Engineer: The target is a bacterial DNA-binding transcriptional regulator of the MarR family: MREEQDRAEHRLLGSDLAADPAFLLARARAVTSGAANARLAPLDLKVRSLSVLWLAGQDLEPTQRELSEFLGLDPSQVVALVDELQRRGLVERRPDERDRRSRIIVATAGGRELLEQGLTAVREAGDVSFANLTDRERKTLAELLTKVAFG

The starting nanobody, numbered sequentially along its chain, is: QVQLQESGGGLVQPGGSLRLSCAASGFTVELYTMSWVRQAPGEGREWVSAIMGLSGIEYYADSVKGRFTIARDNVKNTLYLLMDSLKSDDTAVYYCARAQIRKGRLIRRQIWGQGTQVTVSS

A model of the two together, with the target as the first chain:
């Protein structure tokens, strides 16, 4: 009954791959992103589009280049994400006071309302995804991931 | 519109306790990183504590660890600072803020309230 499933899990968990940090990061991202996207689907959002909306909603005045670099996405992916959010009336492109040749991405009032719903969905997904970690372990994880992600 | 209102300050003897409140309107406290900052007379602002929005992880300045507790009531949409074992050095105006904290340091402040005075007389 459960014996066959346990044997399969044991067999692959003994692999060198199962202990590799790069694989573990990729698997953890896939699992947590999947859970978050499932809860974001009713809002017509995904983790990537929510991330853009989130940054646009924090008065940070991000440009599309800054979004691309920070999120690790190709410029064309960022353009597509911003275009879709703009078509939904959730963000706007505005002149960048720091450099007239660039545009900043700013959340609209409707965008901020949807952002709060999206953040609630992500919180609920995170309650499940990180349930096996203590508060101390969550803090340690954030510290370690920050070193890897941002140096 | 987004507003923060602090209350609960007052005069207290050393060793005493006080609970500060920060009523928020126009946004959901649980979803944002919230913090307390204080300013003693003639001093710069000192970061005191933060609670991270989605995770609820709490951070404390060394000067208050073990004595202060940050908390929130999501039903009342209110942030709290529970202060125990108060010392004269805790005398300050206390502000709450919707903020961004990275590695225990305030990196961006979005909203400040009016502040509430805490005075610990020796």
């Amino acid at each position: 009954m459960r014996e066959e499933q346990d044997r399969a899990e044991h067999r692959l968990l003994g692999s060198d791959l199962a202990a590799d940090p790069a694989f573990l990061l990729a698997r953890a991202r896939a699992v947590t992103s999947g859970a978050a996207n499932a809860r974001l689907a009713p809002l017509d959002l995904k983790v990537r589009s929510l991330s853009v909306l989130w940054l646009a909603g924090q008065d940070l005045e991000p440009t599309q280049r800054e979004l691309s670099e920070f999120l690790g996405l190709d410029p064309s992916q960022v353009v597509a994400l911003v275009d879709e959010l703009q078509r939904r009336g959730l963000v706007e492109r505005r002149p960048d006071e720091r450099d007239r040749r660039s545009r900043i991405i700013v959340a609209t009032a409707g965008g901020r309302e949807l952002l709060e719903q999206g953040l609630t969905a992500v919180r609920e997904a995170g309650d499940v995804s990180f349930a096996n970690l203590t508060d101390r372990e969550r803090k340690t994880l954030a510290e370690l991931l920050t070193k890897v992600a941002f140096g | 519109q987004v507003q923060l209102q602090e209350s609960g300050g007052g005069l207290v003897q050393p060793g005493g306790s006080l609970r500060l409140s920060c009523a928020a309107s126009g946004f959901t406290v649980e979803l944002y990183t919230m913090s307390w900052v204080r300013q003693a007379p003639g001093e710069g602002r000192e970061w005191v504590s933060a609670i991270m929005g989605l995770s609820g992880i709490e951070y404390y300045a060394d000067s208050v660890k073990g004595r202060f507790t940050i908390a929130r009531d999501n039903v009342k949409n209110t942030l709290y600072l529970l202060m125990d074992s108060l010392k004269s050095d805790d005398t300050a105006v206390y502000y709450c803020a919707r903020a961004q904290i990275r590695k225990g340091r305030l990196i961006r402040r979005q909203i400040w309230g009016q502040g509430t005075q805490v005075t610990v007389s020796s």

Analyst: All structures and binding effects discussed here are predictions, not measurements.

Engineer: What does F27N/L54Q do to the binder in the first round?

Analyst: Phe27 in CDR1 grazes target Glu116, while Leu54 in CDR2 rests against target Trp54 and Arg123. The variant is predicted to bind far more weakly than the start, which remains the current lead. No reliable pose emerges. Losing hydrophobic side chains may be responsible, but neither substitution can be singled out.

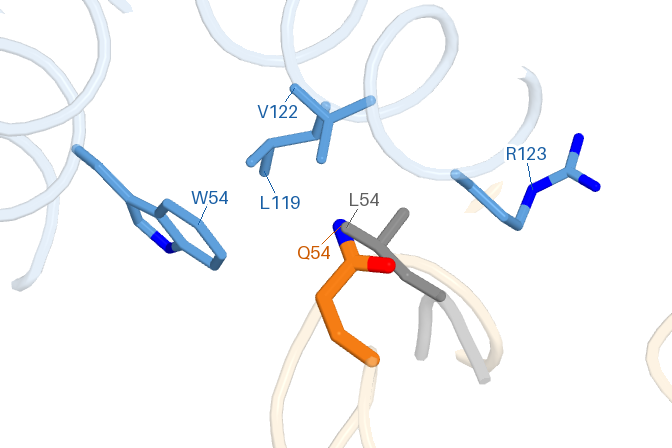
L54Q is shown with the old side chain gray, the new one orange, and target Trp54, Leu119, Val122 and Arg123 blue. The close-ups each come from a single predicted structure, whose polar contacts are dashed; the description keeps to bonds found in a majority of the models.

Engineer: What about I57V?

Analyst: Ile57 in CDR2 only brushes target Lys139. The substitution is predicted to be tolerated, with no real gain, and is not kept. Valine sits against Lys139, apparently too modest a change to matter.

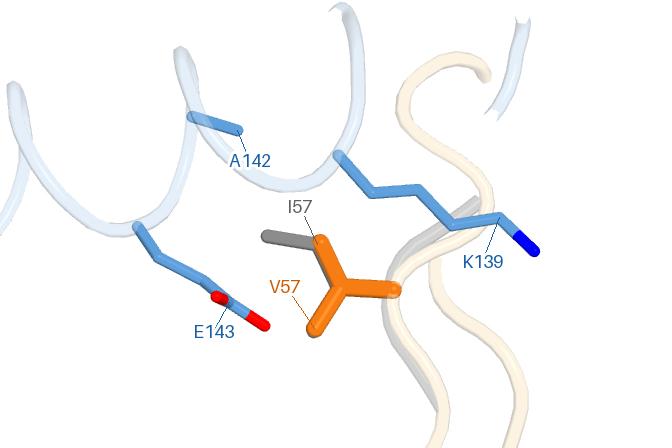
I57V appears beside target Lys139, Ala142 and Glu143, with the old binder laid onto the new pose.

Engineer: How does R108G fare?

Analyst: Arg108 in CDR3 makes marginal contact with target loop residues Asp59 and Leu60. Glycine is predicted to boost binding greatly, and this becomes the current lead. Gly108 itself hardly touches the loop, but binder Ile107 now meets target Leu60, and binder Tyr32 meets target Leu119. Less bulk or more backbone freedom may let CDR3 settle, even though binder Arg109 now lies near the like-charged target Arg112.

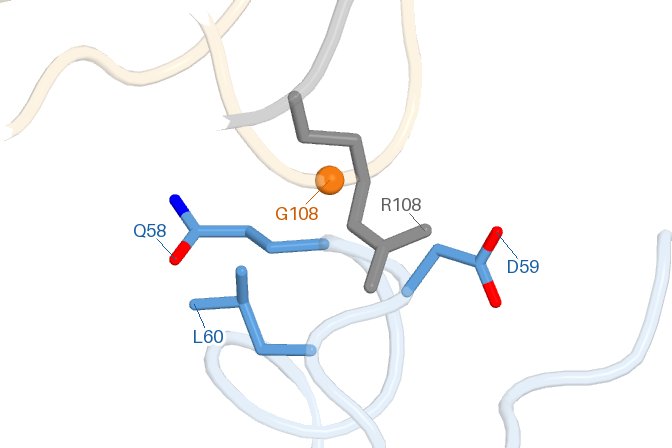
R108G appears beside target Gln58, Asp59 and Leu60, with the old binder laid onto the new pose.

Engineer: And I57V on this background?

Analyst: Here Ile57 lies against target Ala142 and Glu143. The variant is predicted to bind about as tightly, so the current lead stands. Valine contacts target Lys139 and Glu143, which looks like an even trade.

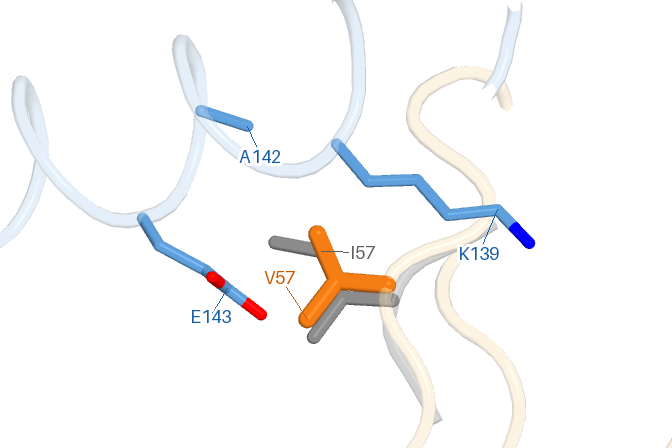
I57V is shown with target Lys139, Ala142 and Glu143.

Engineer: What happens with L31K/R109N?

Analyst: Leu31 in CDR1 nestles against Leu119, Thr120 and Arg123 on a target helix. Arg109 in CDR3 touches target Arg112 and forms a backbone-to-backbone hydrogen bond with target Gln58. The pair is predicted to be severely damaging and is dropped. It yields no dependable pose. A charge at a hydrophobic contact is a plausible cause, though R109N may contribute.

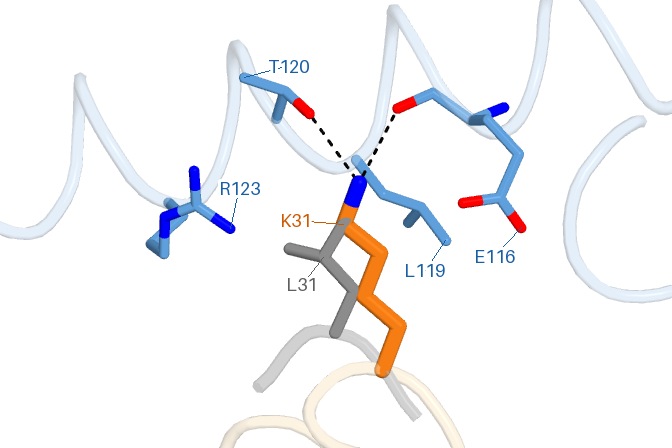
L31K is shown with target Glu116, Leu119, Thr120 and Arg123.

Engineer: What does L31R do alone?

Analyst: It replaces the same leucine against target Leu119, Thr120 and Arg123. Arginine is predicted to diminish binding sharply, so leucine stays. The binder cannot be placed with confidence. A long cation probably suits neither the nonpolar Leu119 nor the positive Arg123.

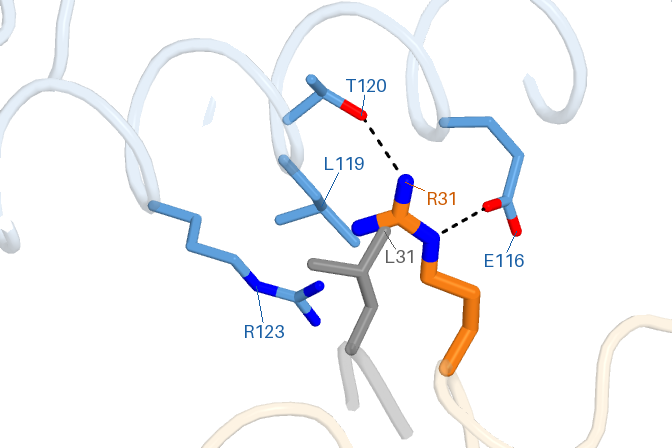
L31R is drawn among target Glu116, Leu119, Thr120 and Arg123.

Engineer: And L31K/S55E?

Analyst: Along with Leu31, this changes Ser55 in CDR2, which skims target Lys139 and Ala142. The variant is predicted to bind more weakly and is set aside. Lys31 still touches target Leu119, forms a salt bridge with Glu116, and hydrogen-bonds to Thr120 and the Glu116 backbone. Glu55 pairs with target Arg138. These polar contacts may not repay the cost of shedding water, although the substitutions are not separated here.

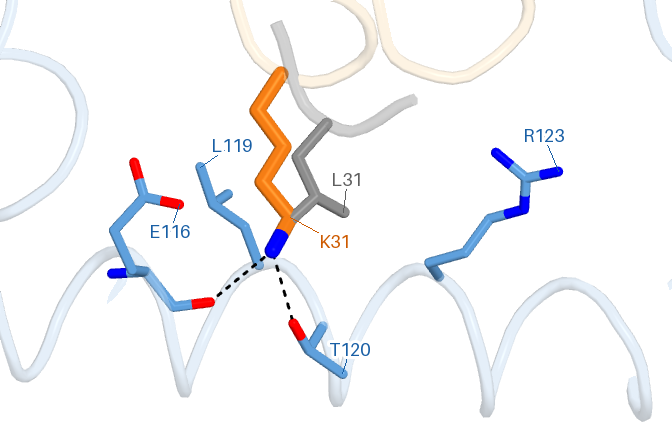
The close-up shows L31K with target Glu116, Leu119, Thr120 and Arg123.

Engineer: What comes of Y32R?

Analyst: Tyr32 in CDR1 hydrogen-bonds to target Glu116 and lies against it and Leu119. Arginine is predicted to be tolerated, leaving the current lead in place. Binder Arg32 and Arg98 form salt bridges with target Asp59, while binder Glu30 and Leu31 lose their packing against target Arg123. The gains and losses seem to cancel.

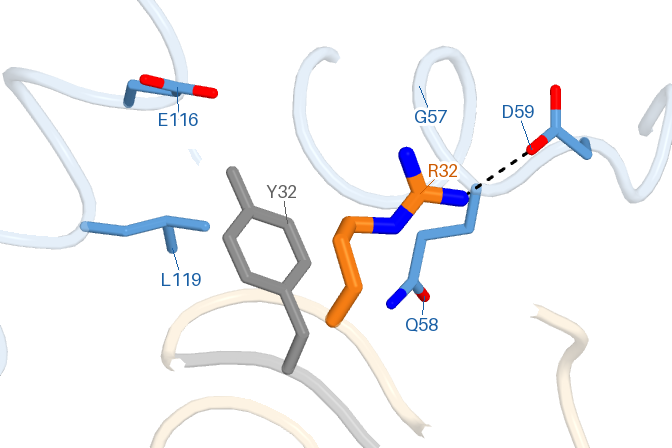
Y32R is shown with target Gln58, Asp59, Glu116 and Leu119.

Engineer: How about G53S/I57V?

Analyst: Gly53 in CDR2 has no consistent target contact, and Ile57 touches target Ala142 and Glu143. This variant is predicted to bind more tightly and becomes the current lead. Ser53 grazes target Trp54, binder Leu54 loses its packing there, and Val57 meets target Lys139 and Glu143. Since I57V alone is neutral on the same background, Ser53 probably supplies the gain, alone or together with valine. The contacts do not show how.

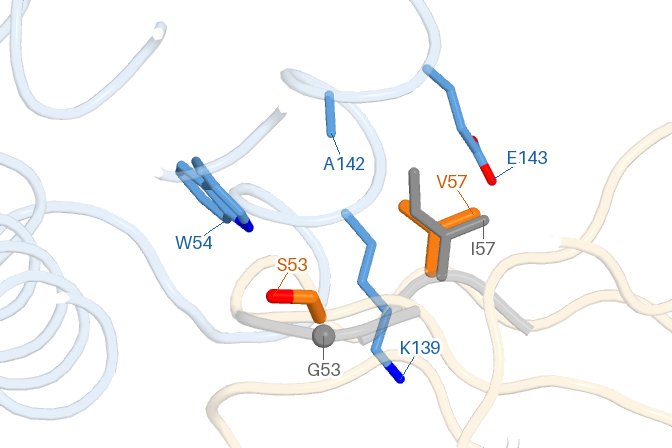
G53S/I57V is shown with target Trp54, Lys139, Ala142 and Glu143.

Engineer: What is the effect of L31W?

Analyst: Leu31 still sits against target Leu119, Thr120 and Arg123. Tryptophan is predicted to be highly damaging and is not adopted. It keeps those partners and adds target Glu116, but binder Tyr32 loses its hydrogen bond to Glu116, and binder Glu30 its packing against Arg123. The large ring may displace its neighbours.

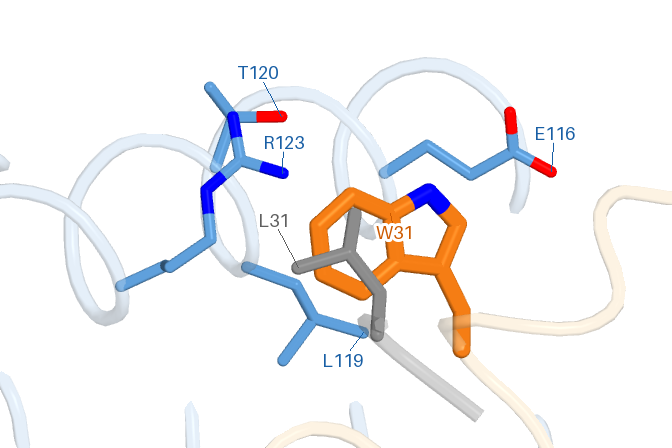
L31W appears with target Glu116, Leu119, Thr120 and Arg123.

Engineer: What does a round with S55R/G108S give?

Analyst: Ser55 lightly touches target Lys139 and Ala142, and Gly108 skirts target Gln58, Asp59 and Leu60. The combination is predicted to diminish binding greatly and is discarded. There is no trustworthy pose to inspect. Arginine might be repelled by target Arg138, or serine might restrict CDR3, but neither is tested alone.

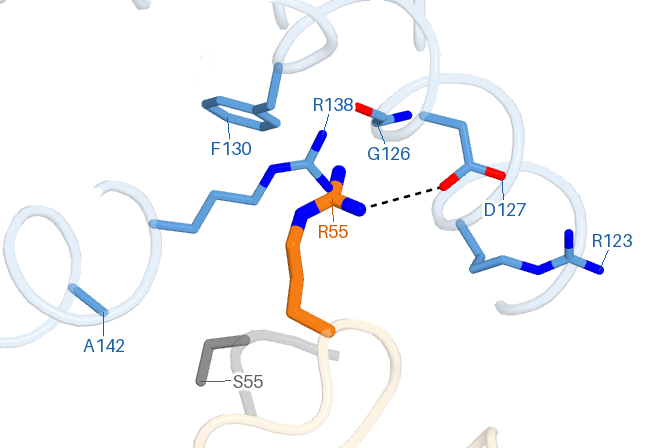
S55R is shown with target Arg123, Asp127, Phe130, Arg138 and Ala142.

Engineer: And Y32F/G56T?

Analyst: Tyr32 hydrogen-bonds to target Glu116, and Gly56 in CDR2 just reaches target Lys139. The variant is predicted to bind much more weakly, so the current lead holds. Phe32 only brushes target Gln58 and Glu116, Thr56 grazes target Asp135, and binder Glu58 loses its salt bridge to Lys139. The missing hydroxyl, a branched residue disturbing CDR2, or both could be responsible.

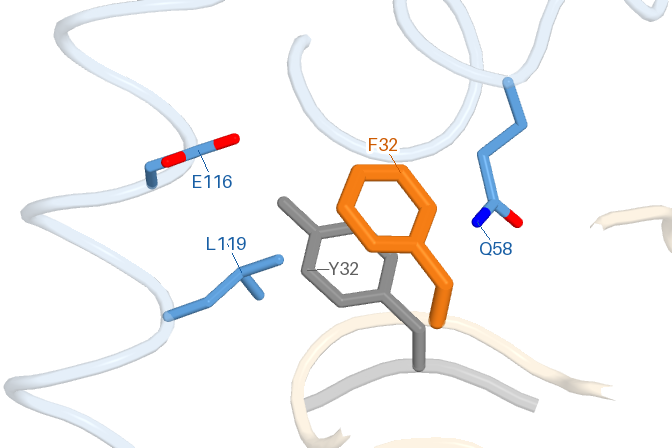
Y32F is drawn beside target Gln58, Glu116 and Leu119.

Engineer: How does Q100P turn out?

Analyst: Gln100 in CDR3 rests against target Gln58. Proline is predicted to be advantageous and joins the current lead. It keeps that contact and also reaches target Leu60. Its nonpolar ring likely suits the leucine and may stiffen CDR3.

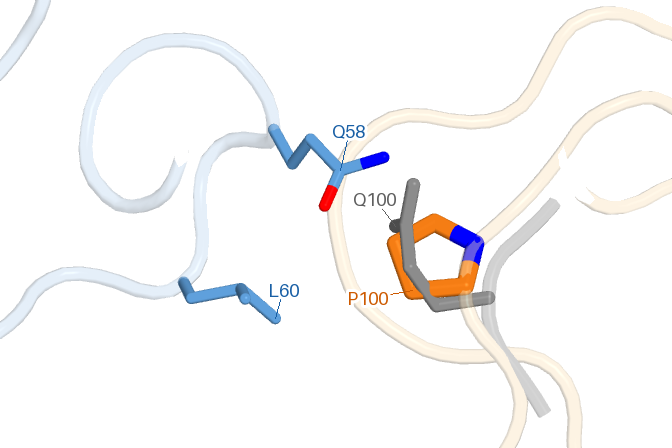
Q100P is shown with target Gln58 and Leu60.

Engineer: What about L31F?

Analyst: Leu31 again starts against target Leu119, Thr120 and Arg123. With phenylalanine the nanobody is predicted to bind far more weakly, so leucine is retained. The ring touches Leu119 and Thr120 but loses Arg123, and binder Tyr32 loses its packing against target Glu116 and Leu119. As with tryptophan, shape seems to matter beyond hydrophobicity.

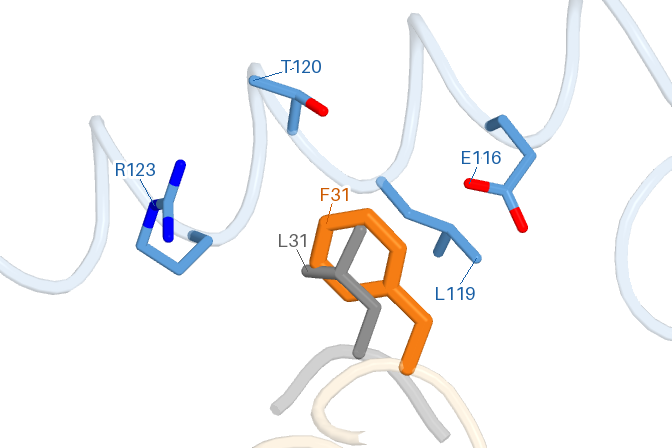
L31F is pictured with target Glu116, Leu119, Thr120 and Arg123.

Engineer: And S55M?

Analyst: Ser55 has only glancing contact with target Lys139 and Ala142. Methionine is predicted to leave binding about the same and is not carried forward. It lies against target Phe130, Arg138 and Ala142, and the contacts do not explain why this brings no benefit.

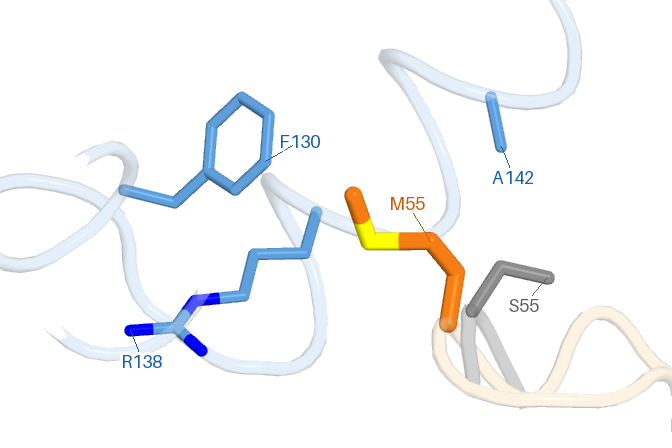
S55M is shown with target Phe130, Arg138 and Ala142.

Engineer: Which design ranks highest overall?

Analyst: The one carrying G53S/I57V/Q100P/R108G, which has a confidently modelled interface and is predicted to bind far more tightly than the start: QVQLQESGGGLVQPGGSLRLSCAASGFTVELYTMSWVRQAPGEGREWVSAIMSLSGVEYYADSVKGRFTIARDNVKNTLYLLMDSLKSDDTAVYYCARAPIRKGRLIGRQIWGQGTQVTVSS

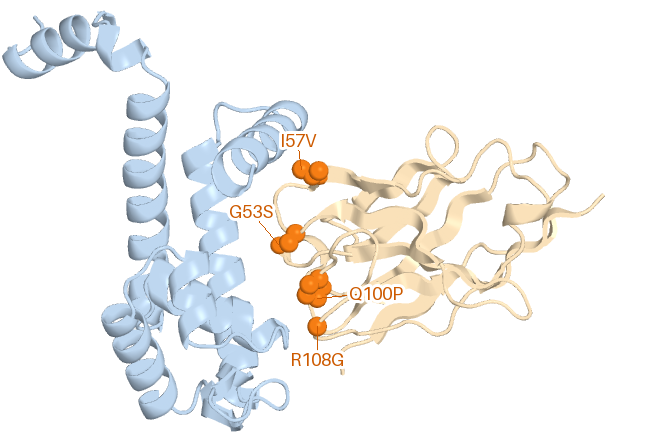
The whole final complex shows the target pale blue, the binder pale orange, and side chains that differ from the start as orange spheres.

Engineer: What does this target want from a binder?

Analyst: The predictions favor a CDR1 fitted closely to the target helix bearing Glu116 through Arg123. Binder Leu31 supplies a medium-sized aliphatic side chain, flanked by Glu30 pairing with target Arg123 and Tyr32 hydrogen-bonding to target Glu116. Arginine is also tolerated at binder position 32.

In CDR3 they favor glycine at 108, nonpolar Pro100 and Ile107 against target Leu60, and the Arg109 backbone bonded to target Gln58. In CDR2 the favored design has a small serine at 53, Leu54 against target Arg123, an aliphatic residue at 57, and acidic Glu58 paired with target Lys139.

They disfavor positive or aromatic side chains at binder position 31, and arginine at 108. F27N/L54Q, S55R/G108S and Y32F/G56T are also predicted to be damaging, though only as pairs. Added contacts, like those of binder Met55, do not by themselves mean tighter predicted binding.